# Designing a minibinder for a Helcococcus ATPase domain

Our target is a histidine kinase/HSP90-like ATPase domain-containing protein from Helcococcus.

Target sequence: MDNIKIDLPSNPQYLQMLRLSTASIANKVGFDIDKVEDVKVVVSEIFTYLLPDNDRILVNFDLSEKGLSICFVRNKIEKEEGLNDANFEIKKQILLYLSDDLQLEDEKITVIINKE

Starting minibinder sequence: HEDDDDDDDEERIERLFVLRLFRLVERVMKLKGVLLKYLPRERRHGHGHHHHDDHAVTEEDIEEFLREYLEREYQDILDYYEFLRAALRARRRQ

Predicted structure:
């Protein structure tokens, strides 16, 4: 199983680079065109969510025959999990709709997207 | 020979661009449906201005998200379209 790490400064200018890398990785896994777009959206929404509170964003891609596991390492949350703004709630619903599993932890966000 | 091939490639690029735009519209409509399913309380009467919960998701929040989503995805489609057209022009020079 391949592991690919992308470590970026927390700056919006790197979003497009991350999206292109994500598309390449999803293609390598064998996702169809619609699933590649889903993976790109998921990665984009998590990256943009993490921008304000992090100096760097580390993205770990774990590739398998089943699909893709994507883990974003983040700064530990100082807020309670239950206190969310509308932007977070909308992003969360999008992530839940597009992914097979979403794990929100204090120091990382993990999404699993299977090929089906 | 090659003139016919170039016209065919250009038509394929145009059709792909249009296809991706249709798929984007379909996706936006699907996402809107999903997000509206979880709209905040107090949307009765269609007034759209009454909110009991400051943390609740409003229709305006959803529209703003979808506008930003649409803009980002459209730009991605346009960038790829322009990339393919540039590649076709480079091939013609050879």
């Amino acid at each position: 199983m391949d592991n690919i790490k992308i470590d970026l400064p927390s700056n919006p200018q790197y979003l497009q680079m991350l999206r292109l890398s994500t598309a390449s990785i999803a293609n390598k896994v064998g996702f169809d065109i619609d699933k590649v777009e889903d993976v790109k959206v998921v990665v984009s929404e998590i990256f943009t969510y993490l921008l304000p509170d992090n100096d760097r964003i580390l993205v770990n891609f774990d590739l398998s025959e089943k699909g893709l596991s994507i883990c974003f390492v983040r700064n530990k949350i100082e807020k309670e999990e239950g206190l969310n703004d509308a932007n977070f709630e909308i992003k969360k619903q999008i992530l839940l709709y597009l992914s097979d599993d979403l794990q929100l932890e204090d120091e990382k966000i993990t999404v699993i997207i299977n090929k089906e | 020979h090659e003139d016919d091939d170039d016209d065919d490639d250009e038509e394929r690029i145009e059709r792909l661009f249009v296809l991706r735009l249709f798929r984007l519209v379909e996706r936006v409509m699907k996402l809107k449906g999903v997000l509206l399913k979880y709209l905040p309380r107090e949307r009765r009467h269609g007034h759209g201005h009454h909110h009991h919960d400051d943390h609740a998701v409003t229709e305006e929040d959803i529209e703003e998200f979808l506008r930003e989503y649409l803009e980002r995805e459209y730009q991605d489609i346009l960038d790829y379209y322009e990339f393919l057209r540039a590649a076709l022009r480079a091939r013609r020079r050879q």

Every structure and outcome here comes from computational prediction, with no experimental confirmation.

## Helix 2 and the target's R19 and Q16

We begin with E73→L, in the binder's second helix, and it is predicted to be very harmful. The glutamate forms a salt bridge with target R19, although it also sits near the like-charged target E37. Leucine rests against target V41 instead, and binder F65 shifts its contacts from target E45 to K91. The greasy contact seems a poor trade for the charge pair, and the starting design remains the current lead.

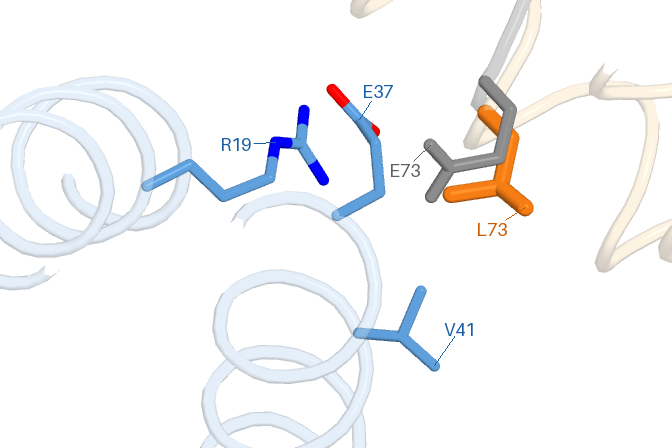
Binder E73→L near target R19, E37 and V41, with the old side chain in gray, the new one in orange and target residues in blue. These views use one predicted model apiece and draw its polar contacts as dashes; some don't hold up in repeat predictions, and the text doesn't count them.

Round two, E73→V, also underperforms badly in silico. Valine has no charge to offer target R19, but the binder can no longer be placed reliably, so we cannot say what it touches.

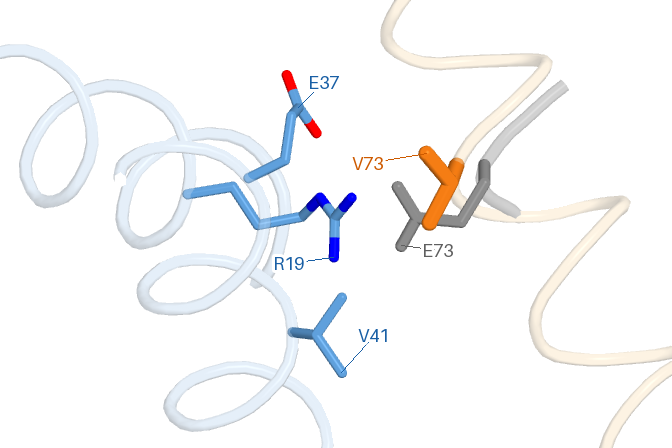
Binder E73→V with target R19, E37 and V41.

Next, D61→Q + E73→M is computed to be strongly unfavorable. In the current lead, D61 lies against target A86 and E73 pairs with target R19; with both mutated, the binding geometry is uncertain. The missing salt bridge is again a suspect, though this round cannot separate the two mutations.

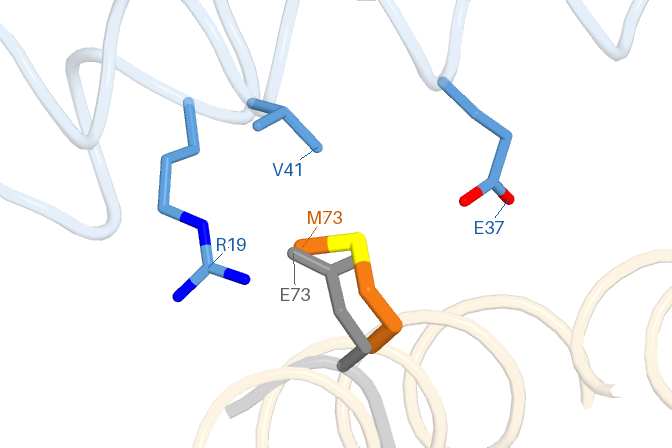
Binder E73→M with target R19, E37 and V41.

Further along helix 2, D79→I is predicted to be harmful. The aspartate only grazes target Q16, whereas isoleucine settles against it. Binder K30 and Y38 gain hydrogen bonds to target Y97 and E89, while binder D61 leaves target A86. These contacts don't explain the decline, and we keep D79.

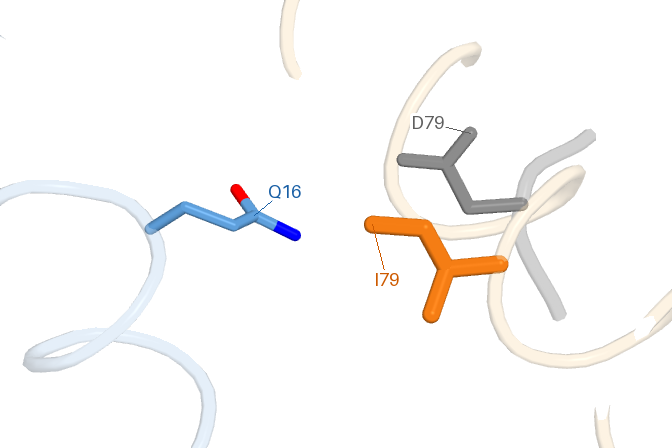
Binder D79→I beside target Q16.

## The hydrophobic patch around target I90 and I94

L31→W + D61→F is predicted to destabilize the complex severely. L31, in helix 1, sits against target I94 and Y97, and tryptophan extends that reach to V41 and L98. Phenylalanine at 61 meets target I90 in place of A86, which binder V57 also loses. The bulky rings may disturb the fit, but we cannot blame either one individually.

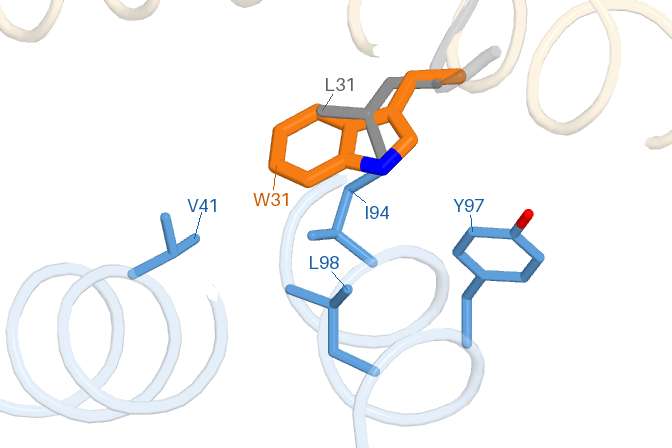
Binder L31→W among target V41, I94, Y97 and L98.

One helical turn away, L35→F underperforms by a wide margin in silico. Leucine nestles against target I90 and I94. Phenylalanine keeps both and adds Q93, but binder F65 moves off target E45 and onto K91. Perhaps this spot suits leucine's size and shape, and a rigid ring jostles its neighbors.

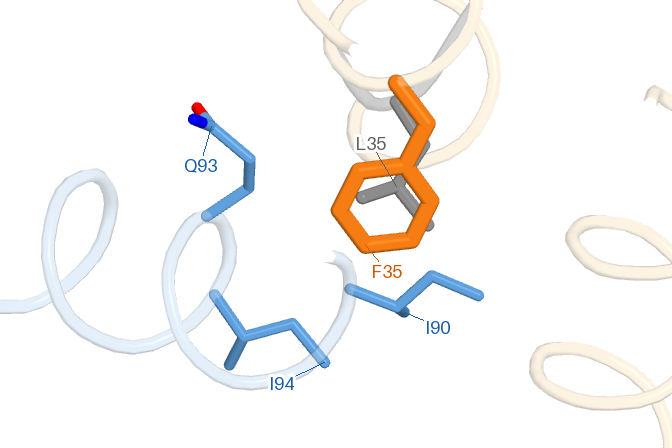
Binder L35→F against target I90, Q93 and I94.

Then comes L35→A + E73→K, computed to be highly unfavorable. Alanine removes most of the side chain that covers target I90 and I94, and lysine reverses the charge facing target R19. Either could be costly, and the placement is too uncertain to read new contacts.

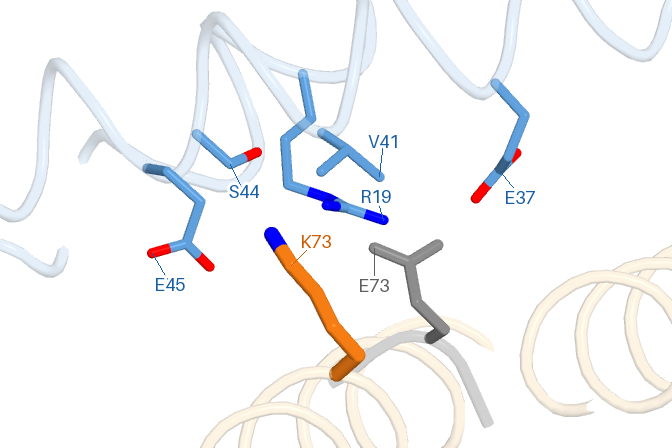
Binder E73→K with target R19, E37, V41, S44 and E45.

## Polar partners: target E37, E45 and D34

In round eight, R20→H + I62→V is predicted to be very harmful. R20, in helix 1, makes a salt bridge with target E37 while lying near target K40. Histidine, shorter and mostly uncharged, holds no lasting contact. At 62, both side chains just brush target I90, so the lost bridge is the likelier cause, though it is not tested alone.

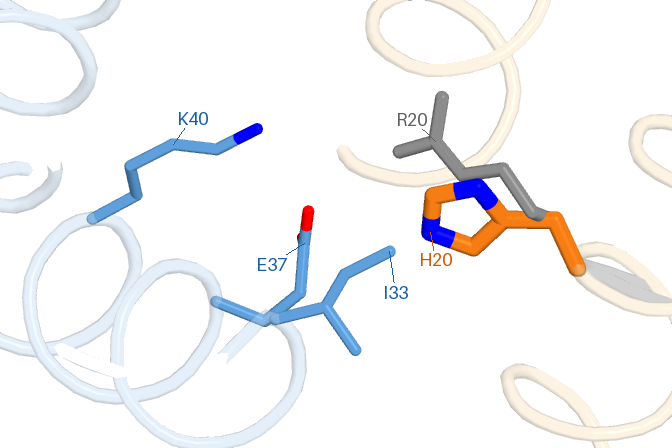
Binder R20→H near target I33, E37 and K40.

Back in helix 2, F65→Y outperforms the current lead in silico. Phenylalanine lies against target E45, I90 and I94. Tyrosine preserves all of that, and its hydroxyl adds a hydrogen bond to E45. It plausibly suits a spot where a hydrophobic patch borders an acidic group, since it can serve both. This design becomes the current lead.

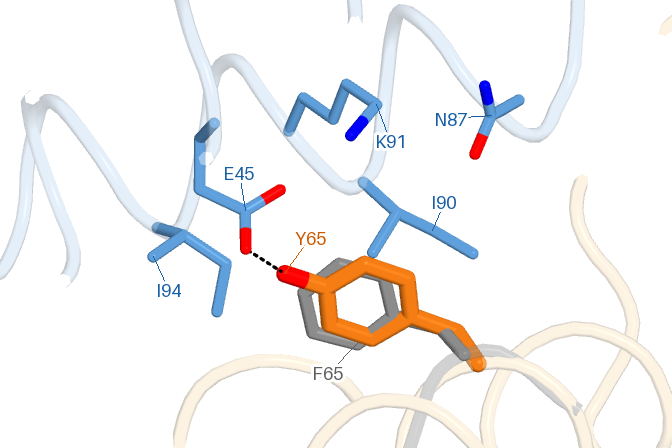
Binder F65→Y among target E45, N87, I90, K91 and I94.

On that background, L19→Y + H47→G is predicted to stabilize the complex. Binder L19, in helix 1, has no persistent partner, but tyrosine reaches target I33 and hydrogen-bonds to target D34. Binder R27 also comes to rest on target Y97. Position 47, in the loop, makes no steady contact before or after. The tyrosine offers the visible explanation, but glycine could matter through loop flexibility, so the credit belongs to the pair. Both are carried forward in the current lead.

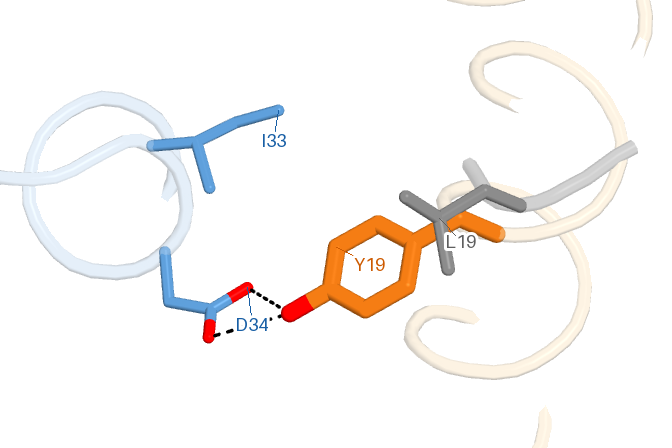
Binder L19→Y beside target I33 and D34.

## The edge near target A86 and the charges around E37

D61→Q + Y80→E is predicted to be harmless, with no real gain. Either side chain at 61 only skims target A86 and I90, and neither at 80 engages the target consistently. Binder R27 slips off target Y97 at no evident cost. These helix 2 positions appear peripheral, and the current lead stands.

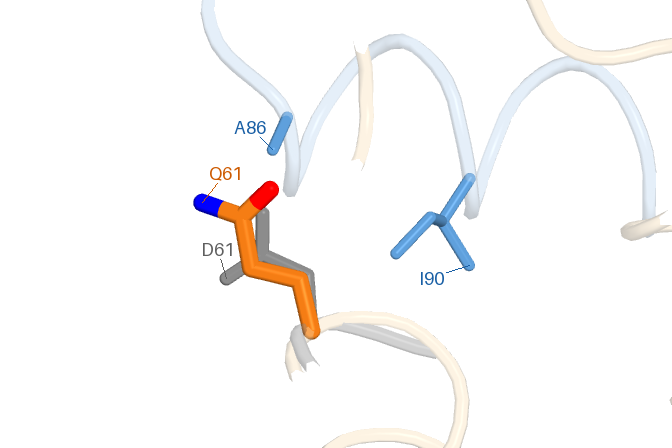
Binder D61→Q near target A86 and I90.

Round twelve, R20→K + H55→N, is computed to be unfavorable. Lysine keeps the salt bridge to target E37 and no longer sits close to target K40, while binder R27 loses target Y97. In the loop, histidine has no regular partner, and asparagine lightly touches target D85 and A86. Nothing here clearly accounts for the drop.

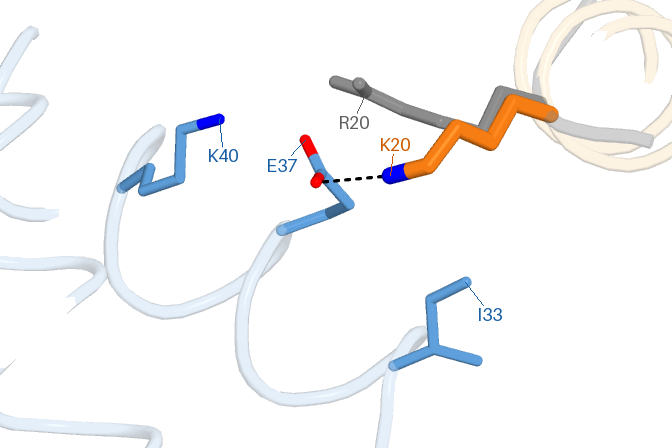
Binder R20→K near target I33, E37 and K40.

With Y38→N + E73→K, the design is predicted to destabilize the complex greatly. Y38, in helix 1, leans on target Q93, and asparagine keeps that contact while adding a hydrogen bond. Lysine at 73 gives up target R19, forms a salt bridge with target E37 and touches V41. Binder R20 and H55 also pick up target I33 and D85. The asparagine may share the blame, but every design lacking E73 has fared much worse, which suggests that pairing with R19 matters more than relieving repulsion from E37.

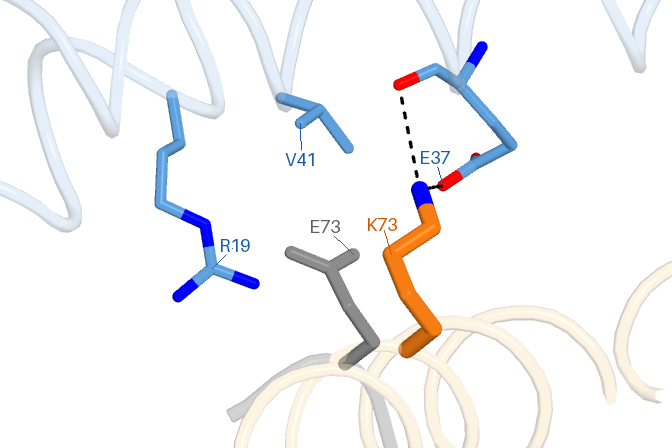
Binder E73→K with target R19, E37 and V41.

Taken alone, H55→N is computed to be neutral. Asparagine lies against target N84, where histidine has no lasting contact, yet this brings no clear benefit and is not kept. The result points toward R20→K as the problem in round twelve.

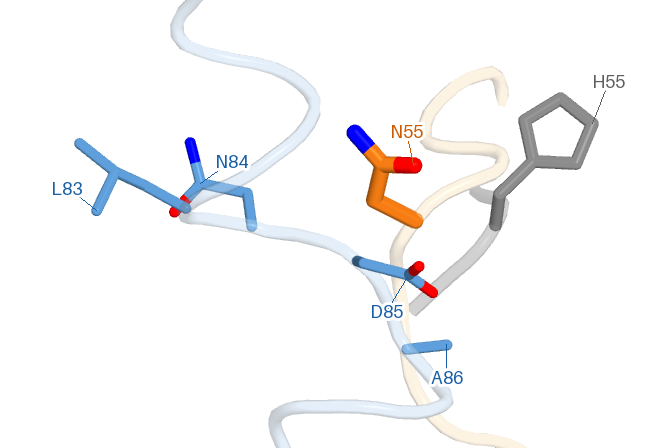
Binder H55→N near target L83, N84, D85 and A86.

R20→K by itself underperforms in silico. Again the bridge to target E37 survives, and binder R27 leaves target Y97, a contact also lost without penalty in round eleven. Arginine's longer reach and broad guanidinium group may engage E37 better than either lysine or histidine can, though the contacts alone don't establish that. R20 stays.

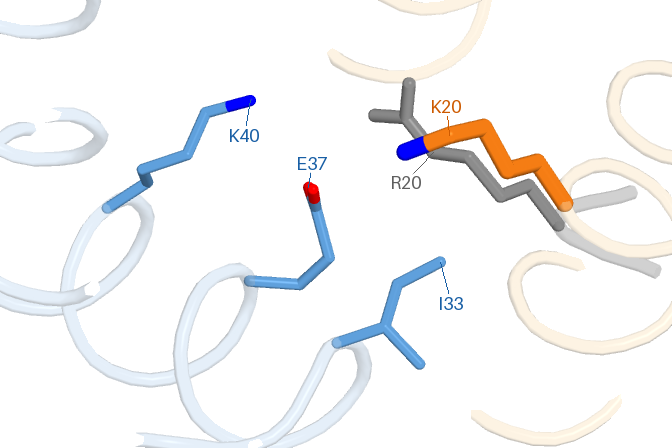
Binder R20→K with target I33, E37 and K40.

H55→V is predicted to be harmless but no help. Neither histidine nor valine keeps hold of the target, consistent with a loop position that contributes little. The current lead is unchanged.

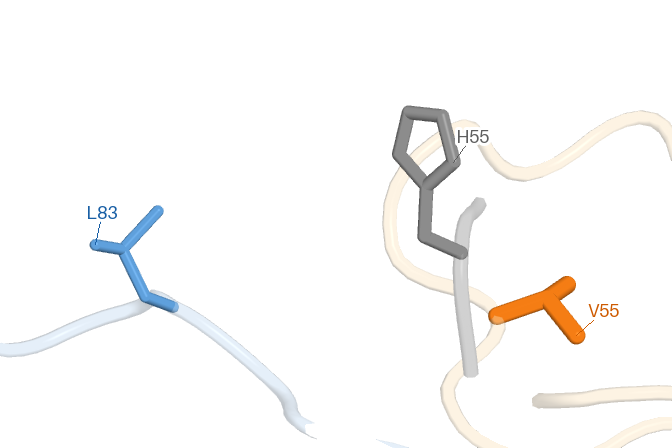
Binder H55→V near target L83.

## The interface as a whole

The best design overall comes from round ten and carries L19→Y + H47→G + F65→Y. It far outperforms the starting design in silico, and its interface is predicted with confidence.

Final sequence: HEDDDDDDDEERIERLFVYRLFRLVERVMKLKGVLLKYLPRERRHGGGHHHHDDHAVTEEDIEEYLREYLEREYQDILDYYEFLRAALRARRRQ

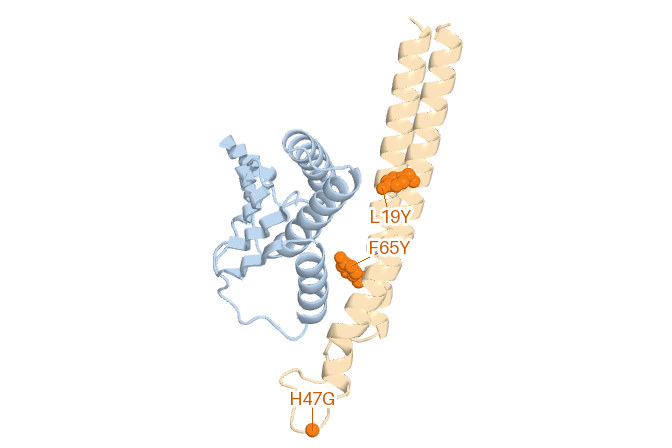
The final complex, with the target in pale blue, the binder in pale orange and the side chains that differ from the start as orange spheres.

So what does this target want? The predictions favor a hydrophobic center bordered by well-matched charges. Binder L31, V34, L35, L39, V57 and Y65 cover the target surface formed by I90, I94, Y97 and their neighbors, while binder Y38 meets target Q93 and Y69 meets V41. Leucine is favored at 35, and probably at 31, although that position changes only alongside another mutation.

Where a hydrophobic residue adjoins an acidic one on the target, the predictions favor tyrosine. Binder Y65 bonds to target E45 while keeping its ring against I90 and I94. Binder Y19 does something similar at target I33 and D34, though its benefit is seen only together with G47.

Among the charges, they favor glutamate at binder 73, facing target R19, and arginine at binder 20, facing target E37. Binder R23, R27 and R72 pair with target D34, D38 and E45, and binder D76 with target R19 and K40, though none of these is tested by mutation. Binder positions 55, 61 and 80 look tolerant of some substitutions, with little to gain.

The predictions argue against giving up E73, replacing R20 even with lysine, putting isoleucine at 79, or forcing larger rings in at 35 and perhaps 31. Extra contacts alone are a poor guide here: the favored designs add them while leaving the existing salt bridges and hydrophobic fit in place.